# Fitting a nanobody to a bacterial RidA family protein

This site on a bacterial RidA family protein posed an awkward chemical problem. Much of it is loop, with glycines, charged groups and polar side chains scattered among a few hydrophobic residues, so a binder has to repay the cost of pulling water off a largely polar surface. All structures and outcomes here were computed, and none was measured.

Target sequence: MTQNSNFETVTHDPSDGVYASTDDYVHALEVRGAQRLLFVSGTMGLDPTGTPGATLDEQLDLIWNNLRTILASAGMTVDNIVRLTSYLRDAAYAEANAAARTKALGGRIVPTTAIVAQTLVSDWLVEIEVVAAA

Starting nanobody: QVQLVESGGGLVQAGGSLRLSCAASGFTSSIKLMAWYRQAPGKEREWVAAIIIEKDLLRYADSVKGRFTISRDNAKNTVYLQMNSLKPEDTAVYYCNVLPSATKSTIPEYWGQGTQVTVSA

Numbering runs sequentially along each chain and follows no antibody scheme. A script chose the changes, applying each set to the best design so far.

## Round 1: I52P+R59S

In CDR2, I52 rested against target I109. R59 formed a salt bridge with target D24, hydrogen-bonded to T102 and the D23 and G107 backbones, and also touched I109. The pair likely made a far looser binder than the start. The variant could not be placed reliably. Serine probably lacked the reach to maintain arginine's network, though proline may also have distorted CDR2.

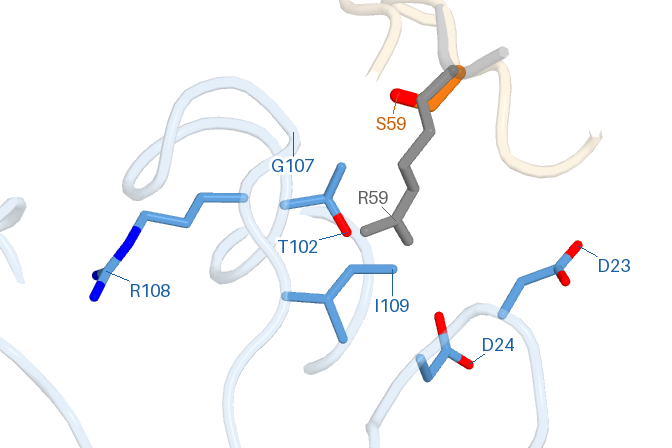
R59S laid onto the earlier pose near target D23, D24 and G107, with the old side chain gray, the new one orange and target residues blue. In every panel, a dashed line is a polar contact in that particular model; the text counts only contacts that most of the models share.

## Round 2: L57D+I107T

Binder L57 lay against target D23, while I107 in CDR3 grazed target N80. Predicted association was strongly disfavored relative to the start, and no convincing arrangement emerged. Repulsion between the new aspartate and target D23 is a plausible cause.

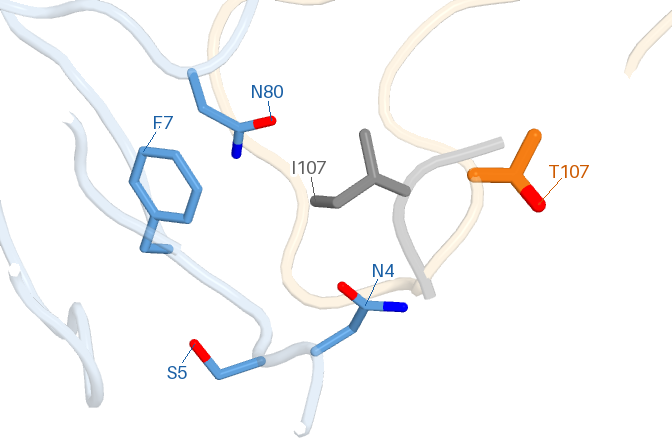
I107T laid onto the earlier pose, near target S5, F7 and N80.

## Round 3: L99H+I107S

Binder L99 contacted target R108, and I107 had only its marginal contact with target N80. With both changed, predicted binding went up, making this the best design so far.

H99 kept the R108 contact and added target D79, while S107 had no steady partner. Binder I52 also reached target G107, and binder K55 bonded to the target's Y25 backbone. A polar ring may suit two charged neighbors better than leucine does, but neither change was tested alone.

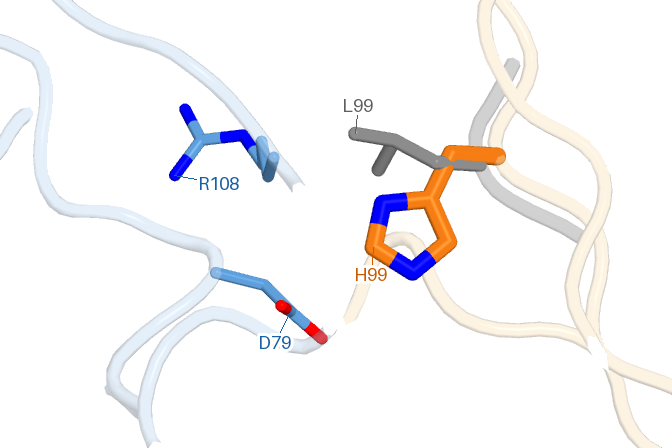
L99H with target D79 and R108.

## Round 4: K55Q+P108D

Binder K55 formed a salt bridge with target D13 and hydrogen bonds to S21 and the T22 and Y25 backbones. Binder P108 sat against target D79. The variant was predicted to bind better, and both changes were kept.

The nanobody shifted, with Q55 bonding to the backbone of target I109 and D108 meeting target T77. Binder K32 traded target T9 for D79, and binder L33 traded target R108 for G106. Framework Y37 gained a bond to the target's K103 backbone, while binder E54 lost its bond to target T11. The new seating apparently outweighed the loss of lysine's contacts.

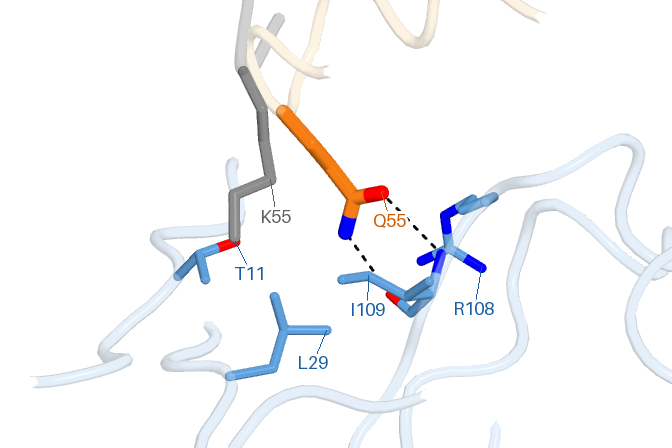
K55Q near target T11 and I109, with the old binder laid onto the new pose.

## Round 5: P100S+T103G+K104R

None of these CDR3 residues had a lasting target contact at this point. Together, the changes appeared to favor binding in the model, and all three were carried forward.

R104 hydrogen-bonded to target Q35 and the S5 and G33 backbones, and lay against F7 and Q35. Binder S105 gained contacts with target F7 and N80, and binder Q55 with target T11, while K32 lost its hold on target D79. Arginine's flat guanidinium can donate hydrogen bonds in several directions, which plausibly helped. S100 and G103 had no steady partners but may have let the loop settle differently.

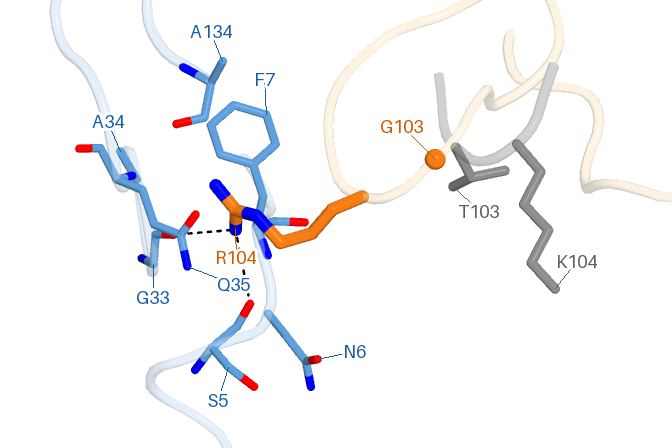
K104R+T103G near target S5, F7, G33 and Q35, with the old binder laid onto the new pose.

## Round 6: R59L+H99N

Binder R59 bonded to the target's D23 and G107 backbones and touched I109, while H99 hydrogen-bonded to target D79. The pair likely made a far looser binder than the best design so far. In a different pose, L59 met target T102 and N99 only brushed target R108. Leucine's side chain cannot donate hydrogen bonds, and asparagine may have been too short to hold D79.

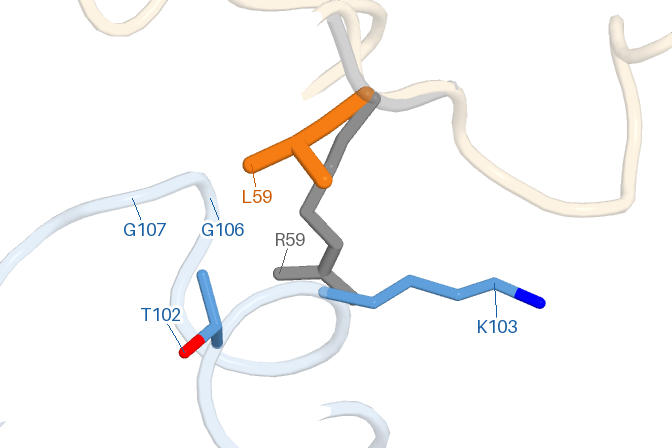
R59L near target T102 and G107, with the old binder laid onto the new pose.

## Round 7: K32F+R104T

K32 in CDR1 only skimmed target D79, whereas R104 held target S5, F7, G33 and Q35. Modelled association was disfavored relative to the best design so far.

F32 settled against target D79 and binder L33 regained target R108, but T104 scarcely reached target N4 and S5. Binder Q55 and S105 lost target T11 and F7, respectively. The added packing probably could not replace arginine's network.

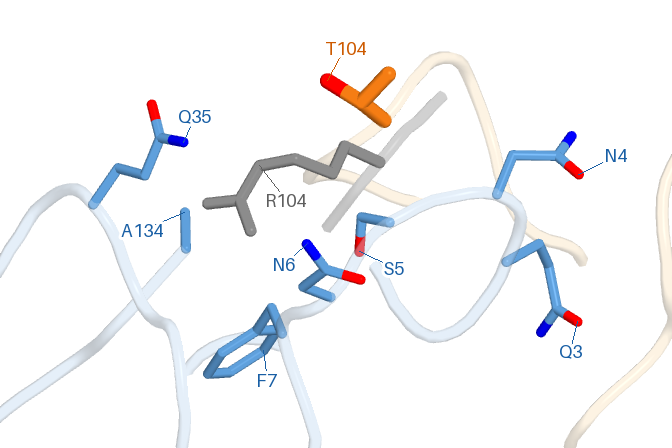
R104T with target N4, S5, F7 and Q35.

## Round 8: Q55Y+S107H

Binder Q55 touched target T11 and bonded to the I109 backbone. S107 by now hydrogen-bonded to target T77 and D79. With these changes, predicted binding went down sharply. No trustworthy pose remained to inspect, but either ring could have crowded a spot that accommodated a slimmer polar group.

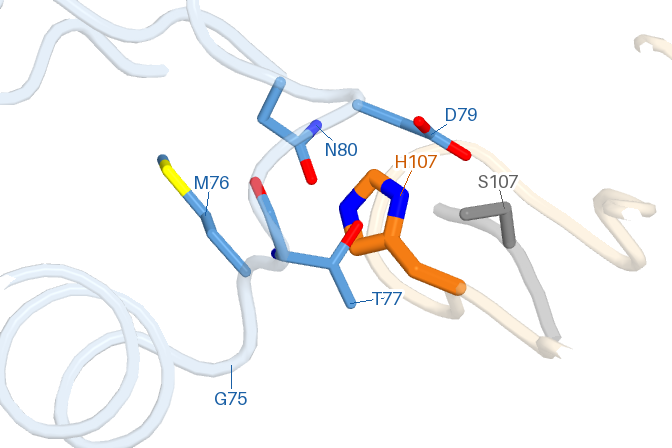
S107H laid onto the earlier pose, near target T77 and D79.

## Round 9: L57Q+S107E

Binder L57 now leaned on target I109, and S107 bridged target T77 and D79. The variant was predicted to bind far worse than the best design so far, and its placement was uncertain. Glutamate may have repelled D79, while glutamine likely weakened a hydrophobic contact.

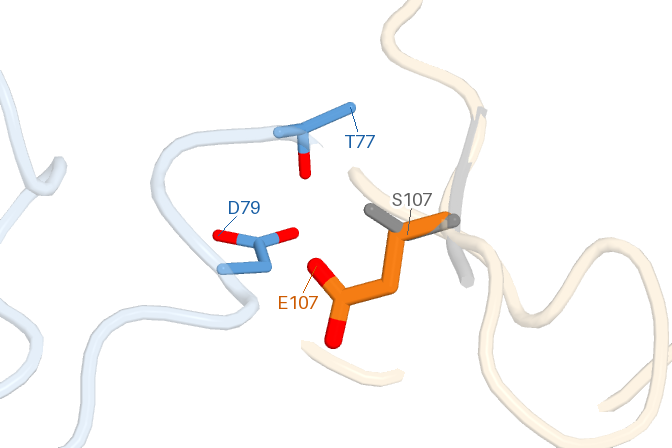
S107E laid onto the earlier pose, beside target T77 and D79.

## Round 10: L33M+L57F+R59I

Binder L33 covered target G106, L57 met target I109, and R59 held the target's D23 and G107 backbones. As a set, the changes appeared to strongly disfavor modelled binding. No dependable complex was found. Isoleucine could not supply arginine's hydrogen bonds, and the other two side chains may have fitted poorly.

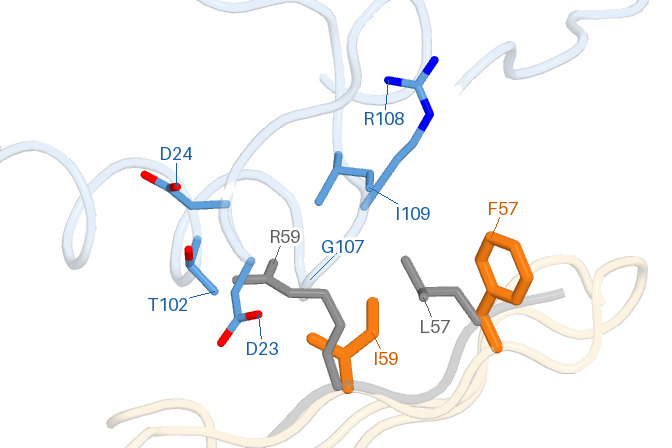
R59I+L57F laid onto the earlier pose, near target D23, G107 and I109.

## Round 11: I52L+R104L+S107R

Binder I52 contacted target G107 and R108, R104 held the patch around target Q35, and S107 bonded to target T77 and D79. The changes likely made a far looser binder than the best design so far.

The pose shifted, leaving L52 against target G107 and I109 and the binder's L104 and R107 without steady partners. Binder R59 recovered target D24 and T102, but L33 lost target G106, and framework Y37 and R45 lost their bonds to target K103. A regained salt bridge apparently could not offset such widespread losses.

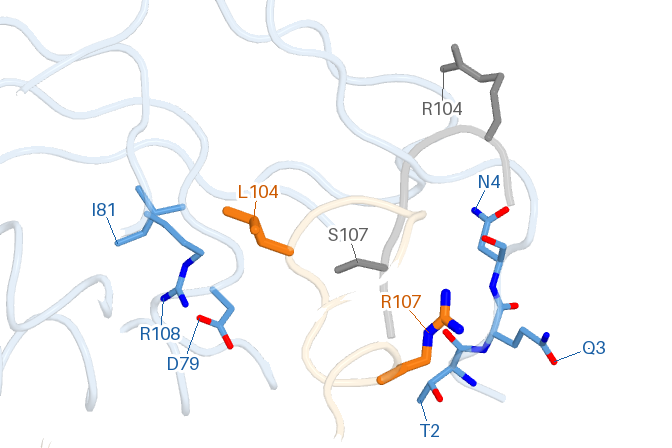
R104L+S107R near target N4, D79 and R108, with the old binder laid onto the new pose.

## Round 12: Q55Y+H99R

Binder Q55 engaged target T11 and I109, and H99 bonded to target D79. Computed association was strongly disfavored relative to the best design so far. Without a reliable pose, contacts could not explain why. Arginine beside an aspartate looks attractive on paper, so the recurring Q55Y is a suspect, though it was never isolated.

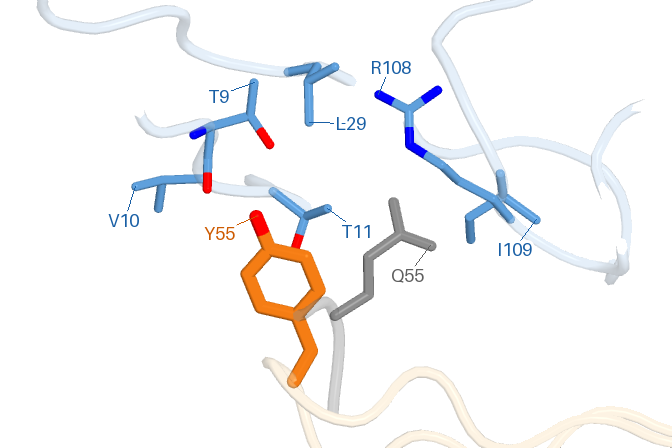
Q55Y laid onto the earlier pose, near target T11, L29 and I109.

## Round 13: R59V+R104M

Both binder arginines bonded to target backbone, R59 at D23 and G107 and R104 at S5 and G33. On replacing them, predicted binding dropped steeply, and no clear binding mode remained. Neither new side chain donates hydrogen bonds, so two anchors were probably lost at once.

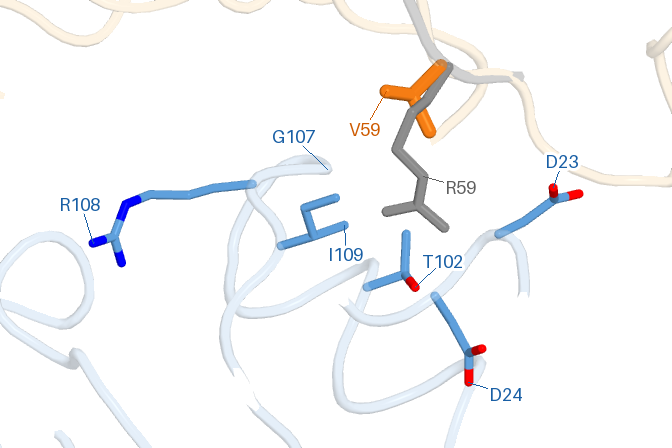
R59V laid onto the earlier pose, near target D23, G107 and I109.

## Round 14: L57E+R104T+S105Y

Binder L57 touched target I109, and R104 held the target's Q35 patch. S105 nestled against target F7 and A134, with its own backbone bonded to N80. The variant was predicted to bind far worse than the best design so far and could not be positioned with confidence. A charge beside I109, the missing arginine and tyrosine's bulk could each have contributed.

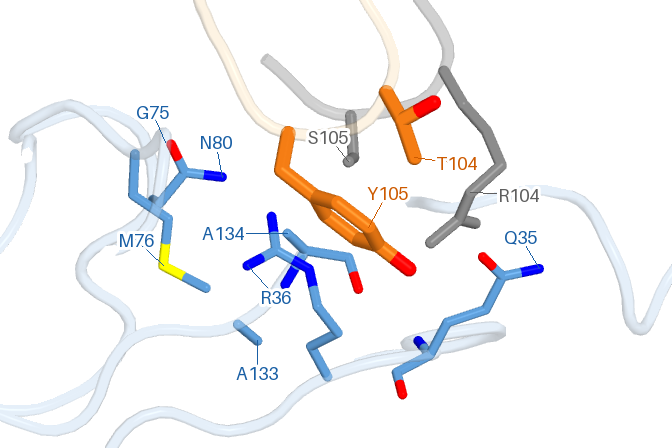
S105Y+R104T laid onto the earlier pose, near target Q35, N80 and A134.

## Round 15: A50L+R59Q

Binder A50 lightly brushed target G106, while R59 spanned the target's D23 and G107 backbones. The pair appeared to strongly disfavor modelled binding, and the pose was unresolved. Glutamine, though polar, may have been too short to span both segments, and leucine may have crowded G106.

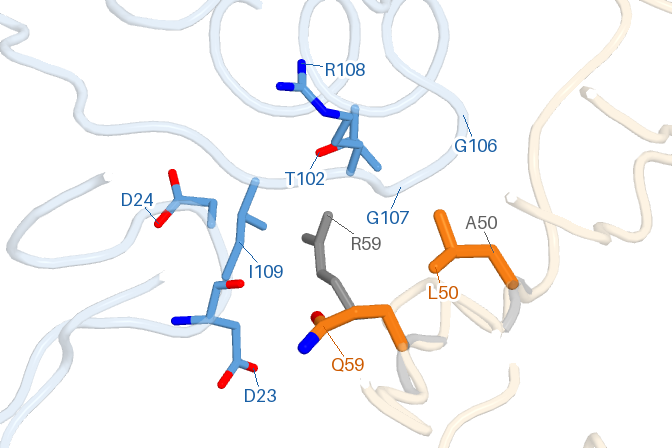
R59Q+A50L laid onto the earlier pose, near target D23, G106 and G107.

## Final design: K55Q+L99H+P100S+T103G+K104R+I107S+P108D

The best overall was the round 5 design, which included the changes from rounds 3 and 4. It was predicted to bind far better than the start, with a confidently modelled interface.

Final sequence: QVQLVESGGGLVQAGGSLRLSCAASGFTSSIKLMAWYRQAPGKEREWVAAIIIEQDLLRYADSVKGRFTISRDNAKNTVYLQMNSLKPEDTAVYYCNVHSSAGRSTSDEYWGQGTQVTVSA

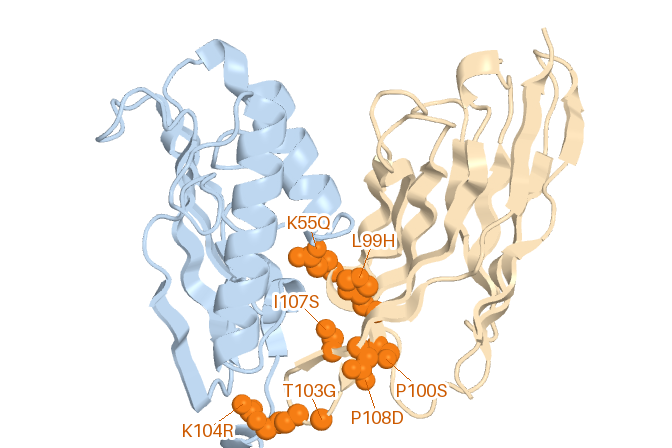
The final complex, with the target pale blue, the binder pale orange and side chains that differ from the start as orange spheres.

## What this target wants from a binder

The predictions favor long hydrogen-bond donors that reach the target's backbone: binder R59 for D23 and G107, R104 for S5 and G33, and Q55 for I109. Around target T77, D79 and N80, they favor histidine at binder position 99 and small polar serines at 105 and 107.

They also favor keeping hydrophobic L33, W47, I52 and L57 against the target's T102 to I109 stretch. Framework Y37 and R45 hold target K103, and binder E54 and K65 add salt bridges to target R108 and D23, respectively.

The predictions argue against shorter or nonpolar replacements for R59 and R104, polar or aromatic residues at 57, tyrosine at 55 or 105, and large side chains at 107. Every round combined changes, so these preferences for individual positions remain inferences.